Shaping a minibinder for the REDY-like protein HapK

A binder for this site on HapK, a REDY-like protein from Sphingomonadaceae, has to satisfy several kinds of chemistry at once. The surface joins an arginine-rich helix, a strand with greasy side chains, and loops containing glycine and proline. The binder must cover nonpolar patches without stripping water from charged or polar groups that then find no partner.

Target sequence: MARFHIVFNTAAKPGRGEEYSEWCRVQHFPDIMRVPGLVSAKRFKVMGKGGEDQDRFVAILEVECDDPRDVMREIGRRNGTPEMPGSDCYDPASVTVTFTELEGEWNAAA

Starting binder, 67 residues: DERRRRAFEGLRLAQRIAETGDGSDEELDALVEVEEEFEDDDDYFIIAFYLRSVVNRERARRRRRRQ

Co-folded model of the target and the binder:
Amino acid sequence: MARFHIVFNTAAKPGRGEEYSEWCRVQHFPDIMRVPGLVSAKRFKVMGKGGEDQDRFVAILEVECDDPRDVMREIGRRNGTPEMPGSDCYDPASVTVTFTELEGEWNAAA
Amino acid sequence: DERRRRAFEGLRLAQRIAETGDGSDEELDALVEVEEEFEDDDDYFIIAFYLRSVVNRERARRRRRRQ
């Protein structure tokens, strides 16, 4: 097994950023965390250059597995089922996904 | 290119079905074919996952006897 991070960049539909964040918080990410191989998930709001809300978000899923595409495939299998209900609040065409392999890690001293 | 065009045509069909709820059995089968074509494609698998979510929802609705 190895450690990977799956990085998503997505946009809400216009004016629906808060709805997208709330659905992720109460429904989608809890469902994702039940998928085998998930270690952690972090979700970030993209900041505009003048501080304005962009309705764009980055999510980083940390997974431990043999192949992170298998984890994504399982998420896909659950997507839209009672195990993982979907939502209309985001723009599917906006989504990009990058698979990354852990190359190094540095932590500040406690 | 031709793969991108097929993937995005599937996306548009799925979005329409999600909006209206009016997908024919033939249209749902077409979405499944596109989903299966791209589920392992590094560039388009996320479109495939969305298509699957639409198909799963519509089929669950149809399995209810009192629709």

All structures and outcomes here are computed by a structure prediction model, and none has been tested by experiment. Each mutant is built on, and compared with, the best design so far, called the baseline. The first baseline is the starting binder, which the model cannot place on the target with confidence.

Mutant 1. F45M replaces a phenylalanine in the binder's third helix, whose contacts are unknown because the starting pose is uncertain. With this mutation, predicted binding rises. Met45 rests against the target's Phe99, and a flexible, unbranched side chain may settle there more easily than a rigid ring. The mutant becomes the baseline.

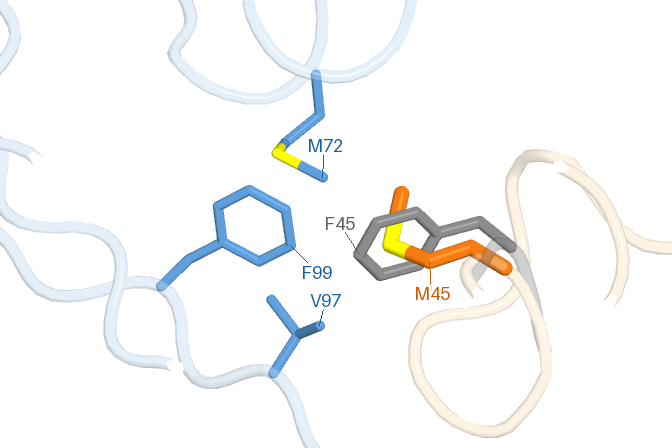
F45M beside target residues Met72, Val97 and Phe99, with the old side chain in gray, the new one in orange and the target's residues in blue. These views use one predicted model apiece and draw its polar contacts as dashes; the text follows the consensus of the predictions, so the two can differ.

Mutant 2. I46P alters the next binder position, where isoleucine lies against Val95 and Val97 of the target's strand. Against the baseline, it wins on predicted affinity. Pro46 touches the same valines, and the binder's Met45 now reaches Val97 too. Proline often disrupts helices but is tolerated near their beginning, as here, and its compact ring may let the surfaces fit more closely. I46P is carried forward.

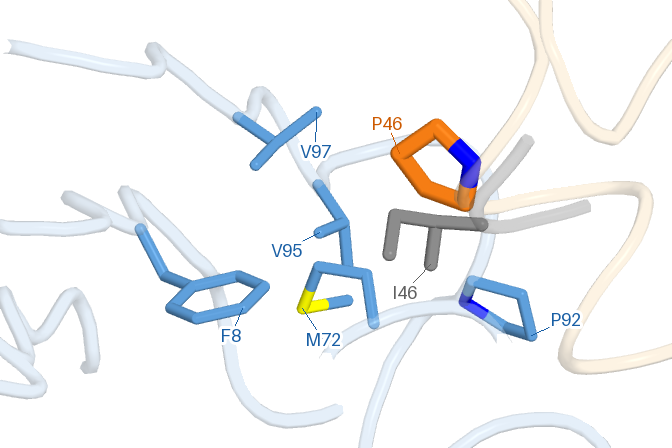
I46P with target residues Phe8, Met72, Pro92, Val95 and Val97.

Mutant 3. L51A/A60E changes two residues of the third helix, neither in steady contact with the target. The pair seems to help binding in the model. Ala51 stays out of the interface, while Glu60 reaches the target's Pro82. Elsewhere, the binder's Gln15 picks up Pro92, Pro46 picks up Thr96 and Phe49 picks up Arg73, although Met45 lets go of Val97. This suggests a small resettling of the binder, which cannot be credited to either mutation alone. Both join the baseline.

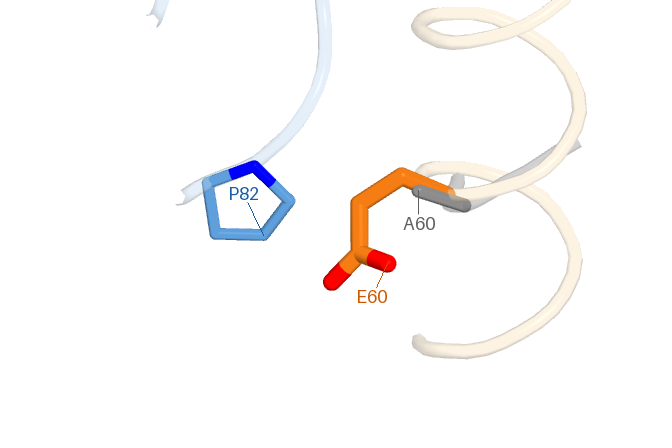
A60E with the target's Pro82.

Mutant 4. D42E/R52P/S53P/R57K changes one loop position and three in the third helix. The binder's Asp42 forms a salt bridge with the target's Arg69 and leans on Phe99. Ser53 lies against Asn79, Arg52 grazes Gly76 and Asn79, and Arg57 grazes Gly80. Predicted affinity is far lower than the baseline's, and the model no longer finds a reliable pose. Consecutive prolines in mid-helix are a plausible cause, since they cannot donate the backbone hydrogen bonds a helix needs, but the four mutations are not separated here. The baseline stands.

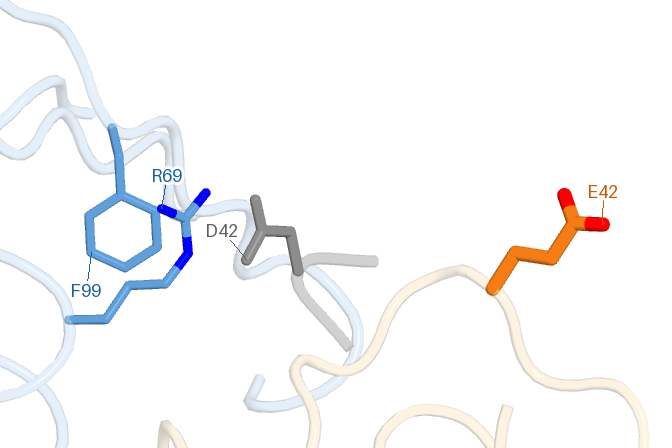
D42E with target residues Arg69 and Phe99, the mutant superimposed on the earlier design's pose.

Mutant 5. D42Y puts an aromatic ring in place of the binder's loop aspartate, the partner of the target's Arg69 and Phe99. Modelled binding drops sharply. Tyr42 still touches Phe99, but the salt bridge is gone, and the binder's Phe49 loses Arg73. Contact with a neighboring ring apparently cannot replace the charge pair. Asp42 stays.

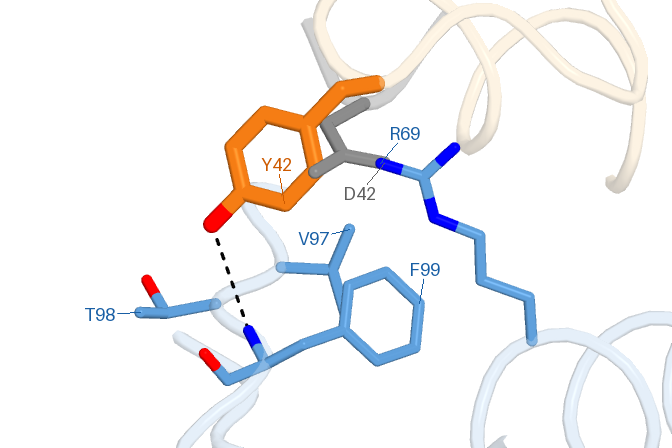
D42Y with target residues Arg69, Val97, Thr98 and Phe99.

Mutant 6. D42E, now alone, lengthens that same aspartate by one methylene group and preserves its charge. It loses to the baseline on predicted affinity. Glu42 keeps both the salt bridge to the target's Arg69 and the contact with Phe99, yet the binder's Pro46 slips off Thr96. Reach seems to matter as well as charge: the longer side chain may nudge the nearby helix out of place. The mutation is dropped.

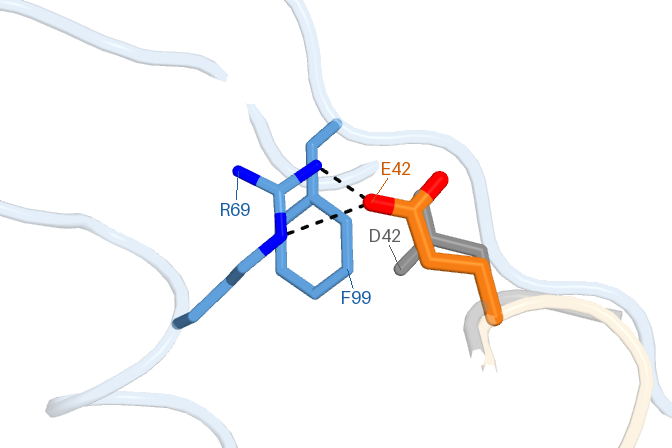
D42E with target residues Arg69 and Phe99.

Mutant 7. Q15I/S53G/N56D/E60Q changes four binder residues that face the target. Gln15, in the first helix, touches Pro92, while Ser53 touches Asn79 and Glu60 touches Pro82. Asn56 hydrogen-bonds to the backbone of Arg77 and Asn79 and lies against Gly80 and Thr81. The set appears to hurt modelled binding badly, and the binder takes a different pose. Ile15 touches Pro92 and Val95, but Gly53 only brushes Arg73, Gly76 and Arg77, Asp56 only brushes Arg73, and Gln60 has no steady partner. Unlike asparagine, a charged aspartate side chain cannot donate hydrogen bonds to backbone carbonyls, and glycine loosens helices, so either could contribute. None of the four is kept.

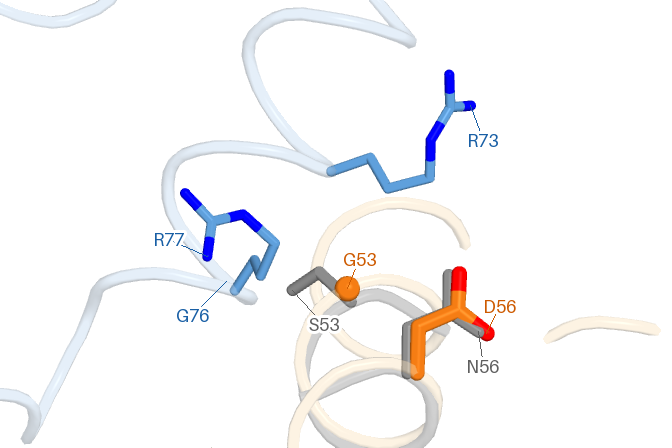
N56D and S53G with target residues Arg73, Gly76 and Arg77, the earlier binder superimposed on the new pose.

Mutant 8. R57E reverses the charge of a third-helix residue that only skims the target's Gly80. Computed affinity comes out higher than the baseline's. Glu57 sits more fully against Gly80, though it forms no salt bridge. Swapping positive for negative may ease repulsion, both from the target's arginine-rich helix and within the binder's own arginine-rich tail. The baseline takes on R57E.

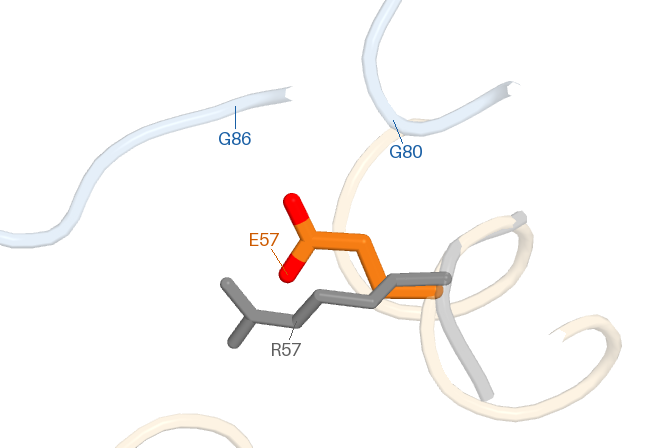
R57E with target residues Gly80 and Gly86.

Mutant 9. F49E/E57A changes the binder's Phe49, which covers Met72, Arg73 and Gly76 on the target's helix, along with Glu57, which rests on Gly80. Predicted binding falls steeply. Glu49 makes only glancing contact with those helix residues and Asn79, and Ala57 hardly reaches Gly80, although the binder's Arg52 settles onto Gly76. Having no side chain, a glycine leaves a flat spot that suits a ring, and losing that cover probably costs something. The share of each mutation is unresolved, and both are discarded.

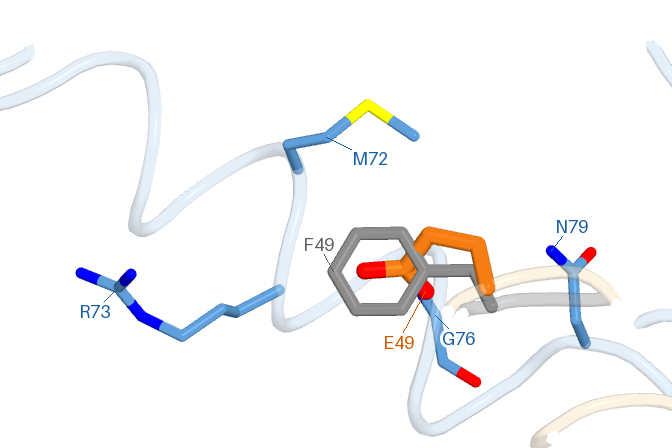
F49E with target residues Met72, Arg73, Gly76 and Asn79.

Mutant 10. F8L/Q15M/E37R/E39D spans the binder's first helix, its second helix and the following loop. Of the original residues, only Gln15 has a steady target contact, with Pro92. This mutant beats the baseline on predicted affinity. Met15 offers Pro92 a less polar partner, and Asp39 gains a hydrogen bond, involving backbone, with the target's Arg73. Leu8 and Arg37 remain outside the interface. The binder's Met45 adds a contact with Arg69, while its Asp40 gives up a salt bridge to Arg73. The gain belongs to the set as a whole, and all four are carried forward.

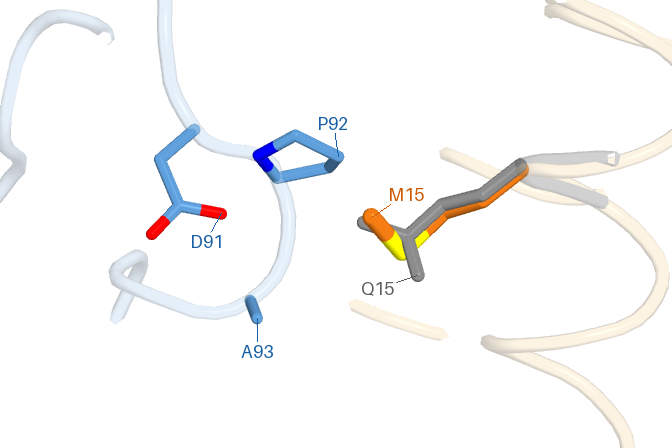
Q15M with target residues Asp91, Pro92 and Ala93.

Mutant 11. D42L/P46I/R52E/N56Y runs along the binding face. The binder's Asp42 pairs with Arg69 and touches Phe99, and Pro46 lies on Val95, Thr96 and Val97. Arg52 skims Gly76, Arg77 and Asn79, while Asn56 bonds to the target's backbone beside Gly80 and Thr81. In the model, the combination looks very damaging to binding, and no dependable pose remains. Leucine cannot form the salt bridge, tyrosine is unlikely to reproduce asparagine's hydrogen bonds, and isoleucine undoes an earlier gain. Several losses may add up, and the baseline is unchanged.

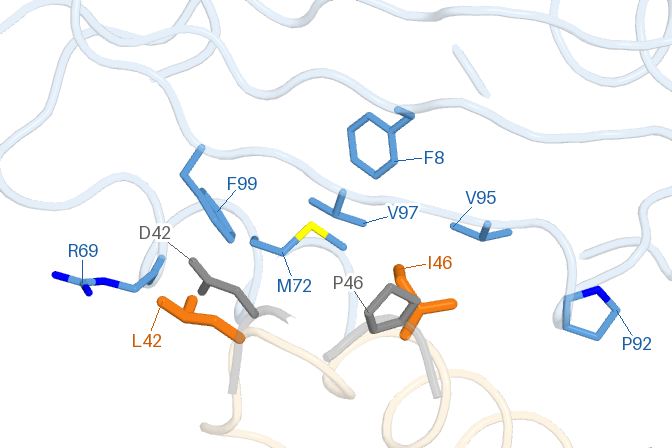
P46I and D42L with target residues Phe8, Arg69, Met72, Pro92, Val95, Val97 and Phe99.

Mutant 12. M45H/P46D/F49H/E57L changes four residues of the third helix. Met45 touches the target's Arg69, Met72 and Phe99, and Pro46 touches the strand from Val95 to Val97. Phe49 covers Met72, Arg73 and Gly76, and Glu57 meets Gly80. Expected affinity is much lower than the baseline's, and the binder's placement becomes uncertain. Three neighboring nonpolar residues turn polar or charged at once, which probably makes their face costly to bury, though no single mutation can be blamed. All are set aside.

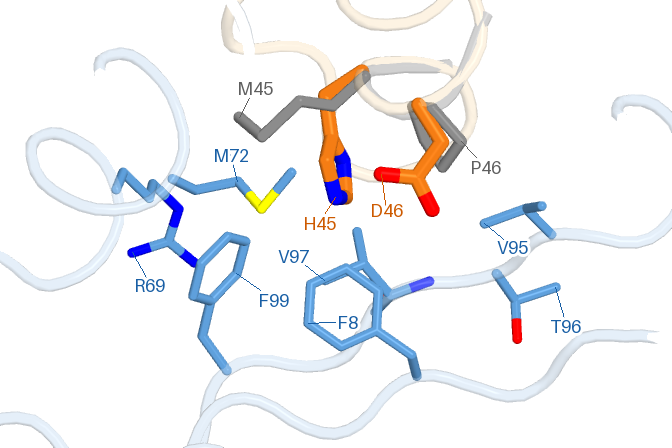
P46D and M45H with target residues Phe8, Arg69, Met72, Val95, Thr96, Val97 and Phe99, the mutant superimposed on the earlier design's pose.

Mutant 13. D42W places the largest aromatic side chain where the binder's aspartate meets the target's Arg69 and Phe99. Binding weakens greatly, according to the model. Trp42 touches both residues but cannot form a salt bridge. Together with the tyrosine and glutamate results, this suggests that the position needs a side chain both short and negative. Asp42 is retained.

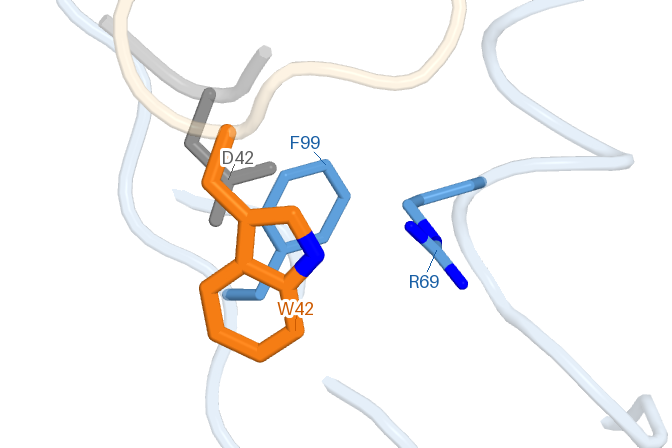
D42W with target residues Arg69 and Phe99.

Mutant 14. D29A removes a charge from the binder's second helix, at a position with no steady target contact. It roughly ties with the baseline on predicted affinity. Ala29 makes no contact either, so this charge seems to matter little to the interface. The mutation is not adopted.

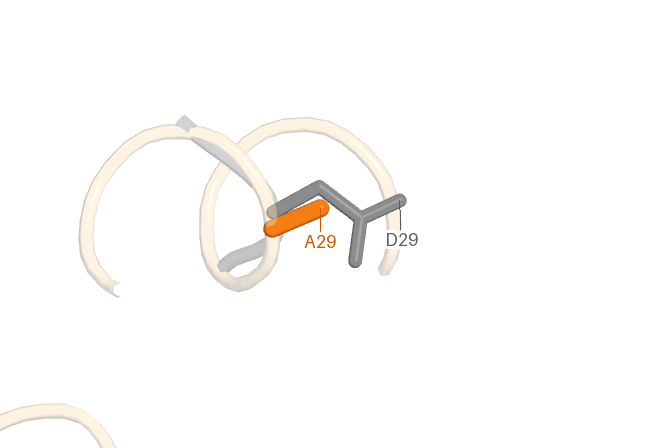
D29A, with no target residue close enough to be drawn.

Mutant 15. S24T adds a methyl group to a serine in the loop before the binder's second helix, which has no regular partner on the target. The change looks about neutral for modelled binding. Thr24 is likewise clear of the target and preserves the hydroxyl, so probably little changes. The baseline keeps Ser24.

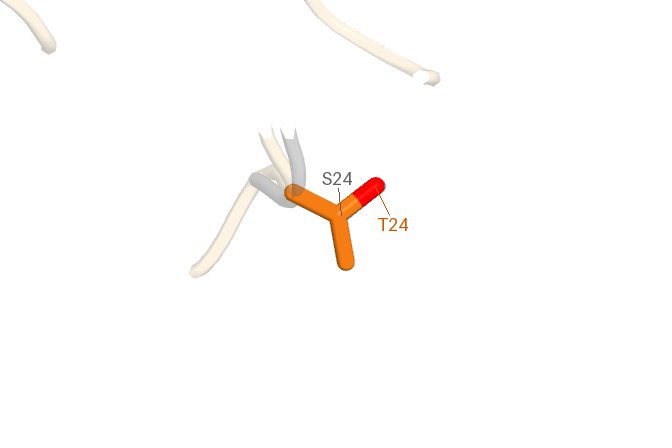
S24T, with no target residue near enough to show.

Mutant 16. R6Q neutralizes an arginine in the binder's first helix that makes no lasting contact with the target. Predicted affinity is about the same as the baseline's. Gln6 gains no partner, and one polar, helix-friendly residue presumably serves as well as another here. Arg6 stays.

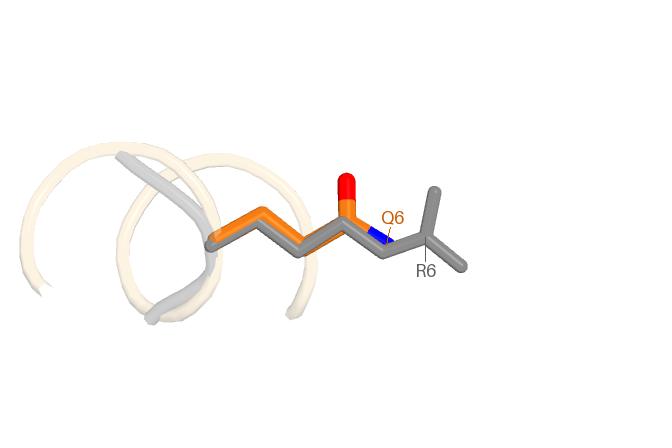
R6Q, with no target residue in drawing range.

Mutant 17. F49D substitutes a short acid for the binder's ring over the target's Met72, Arg73 and Gly76. Predicted binding drops. Asp49 still touches Met72 and forms hydrogen bonds to the Gly76 backbone and to Asn79, but it loses Arg73. The new bonds apparently do not repay the loss of the ring and the cost of pulling a carboxylate out of water. This agrees with mutant 9, where the position was also acidic. Phe49 is retained.

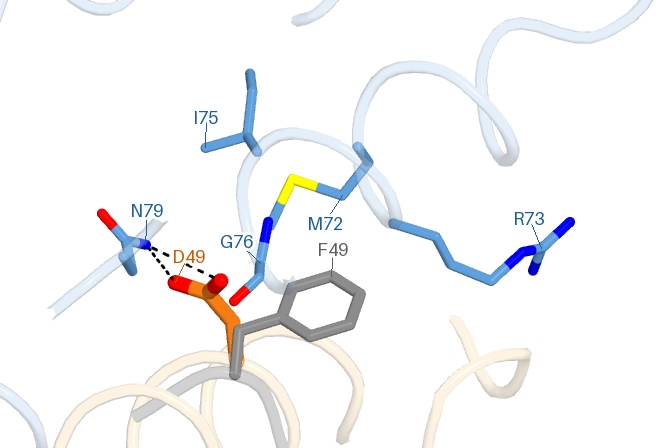
F49D with target residues Met72, Arg73, Ile75, Gly76 and Asn79.

The best design overall is mutant 10, which carries F8L/Q15M/E37R/E39D/F45M/I46P/L51A/R57E/A60E relative to the start. It is predicted to bind far better than the starting binder, and the model places its interface with confidence.

Final binder: DERRRRALEGLRLAMRIAETGDGSDEELDALVEVEERFDDDDDYMPIAFYARSVVNEERERRRRRRQ

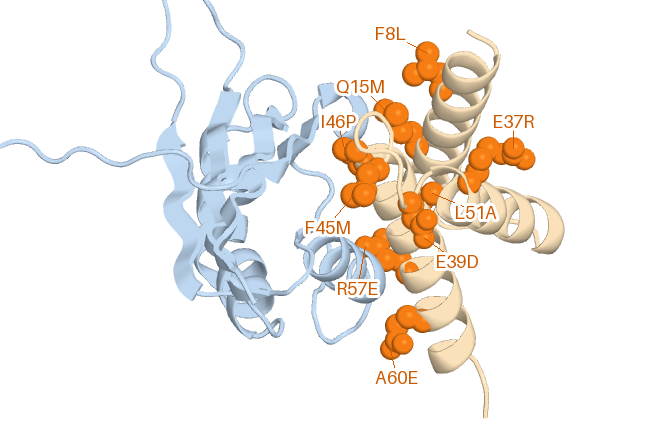
The whole final complex, with the target in pale blue, the binder in pale orange and the side chains that differ from the start as orange spheres.

For this target, the predictions favor a nonpolar center with well-placed polar groups at either end. The center lies on the binder's third helix: flexible Met45 against the target's Arg69, Met72 and Phe99, compact Pro46 on Val95 to Val97, and aromatic Phe49 over Met72, Arg73 and Gly76. Beside it, the binder's Leu11, Met15 and Tyr50 surround the target's Pro92, although their individual contributions are untested.

At one end, the predictions favor a short acid, the binder's Asp42, paired with the target's Arg69, while Asp39 hydrogen-bonds with Arg73 nearby. At the other, the binder's Ser53, Asn56, Glu57 and Glu60 follow the target's loop from Asn79 to Pro82. Glutamate is preferred to arginine at 57, and the amide of Asn56 bonds to the target's backbone, though that position is only ever changed alongside others.

The predictions argue against a longer or aromatic side chain at binder position 42 and an acid at 49. Less firmly, because the evidence comes from combined mutations, they argue against polar replacements in the center, the loss of Asn56, and proline or glycine in the middle of the third helix. The changes tried at positions 6, 24 and 29, away from the interface, make little difference to predicted binding.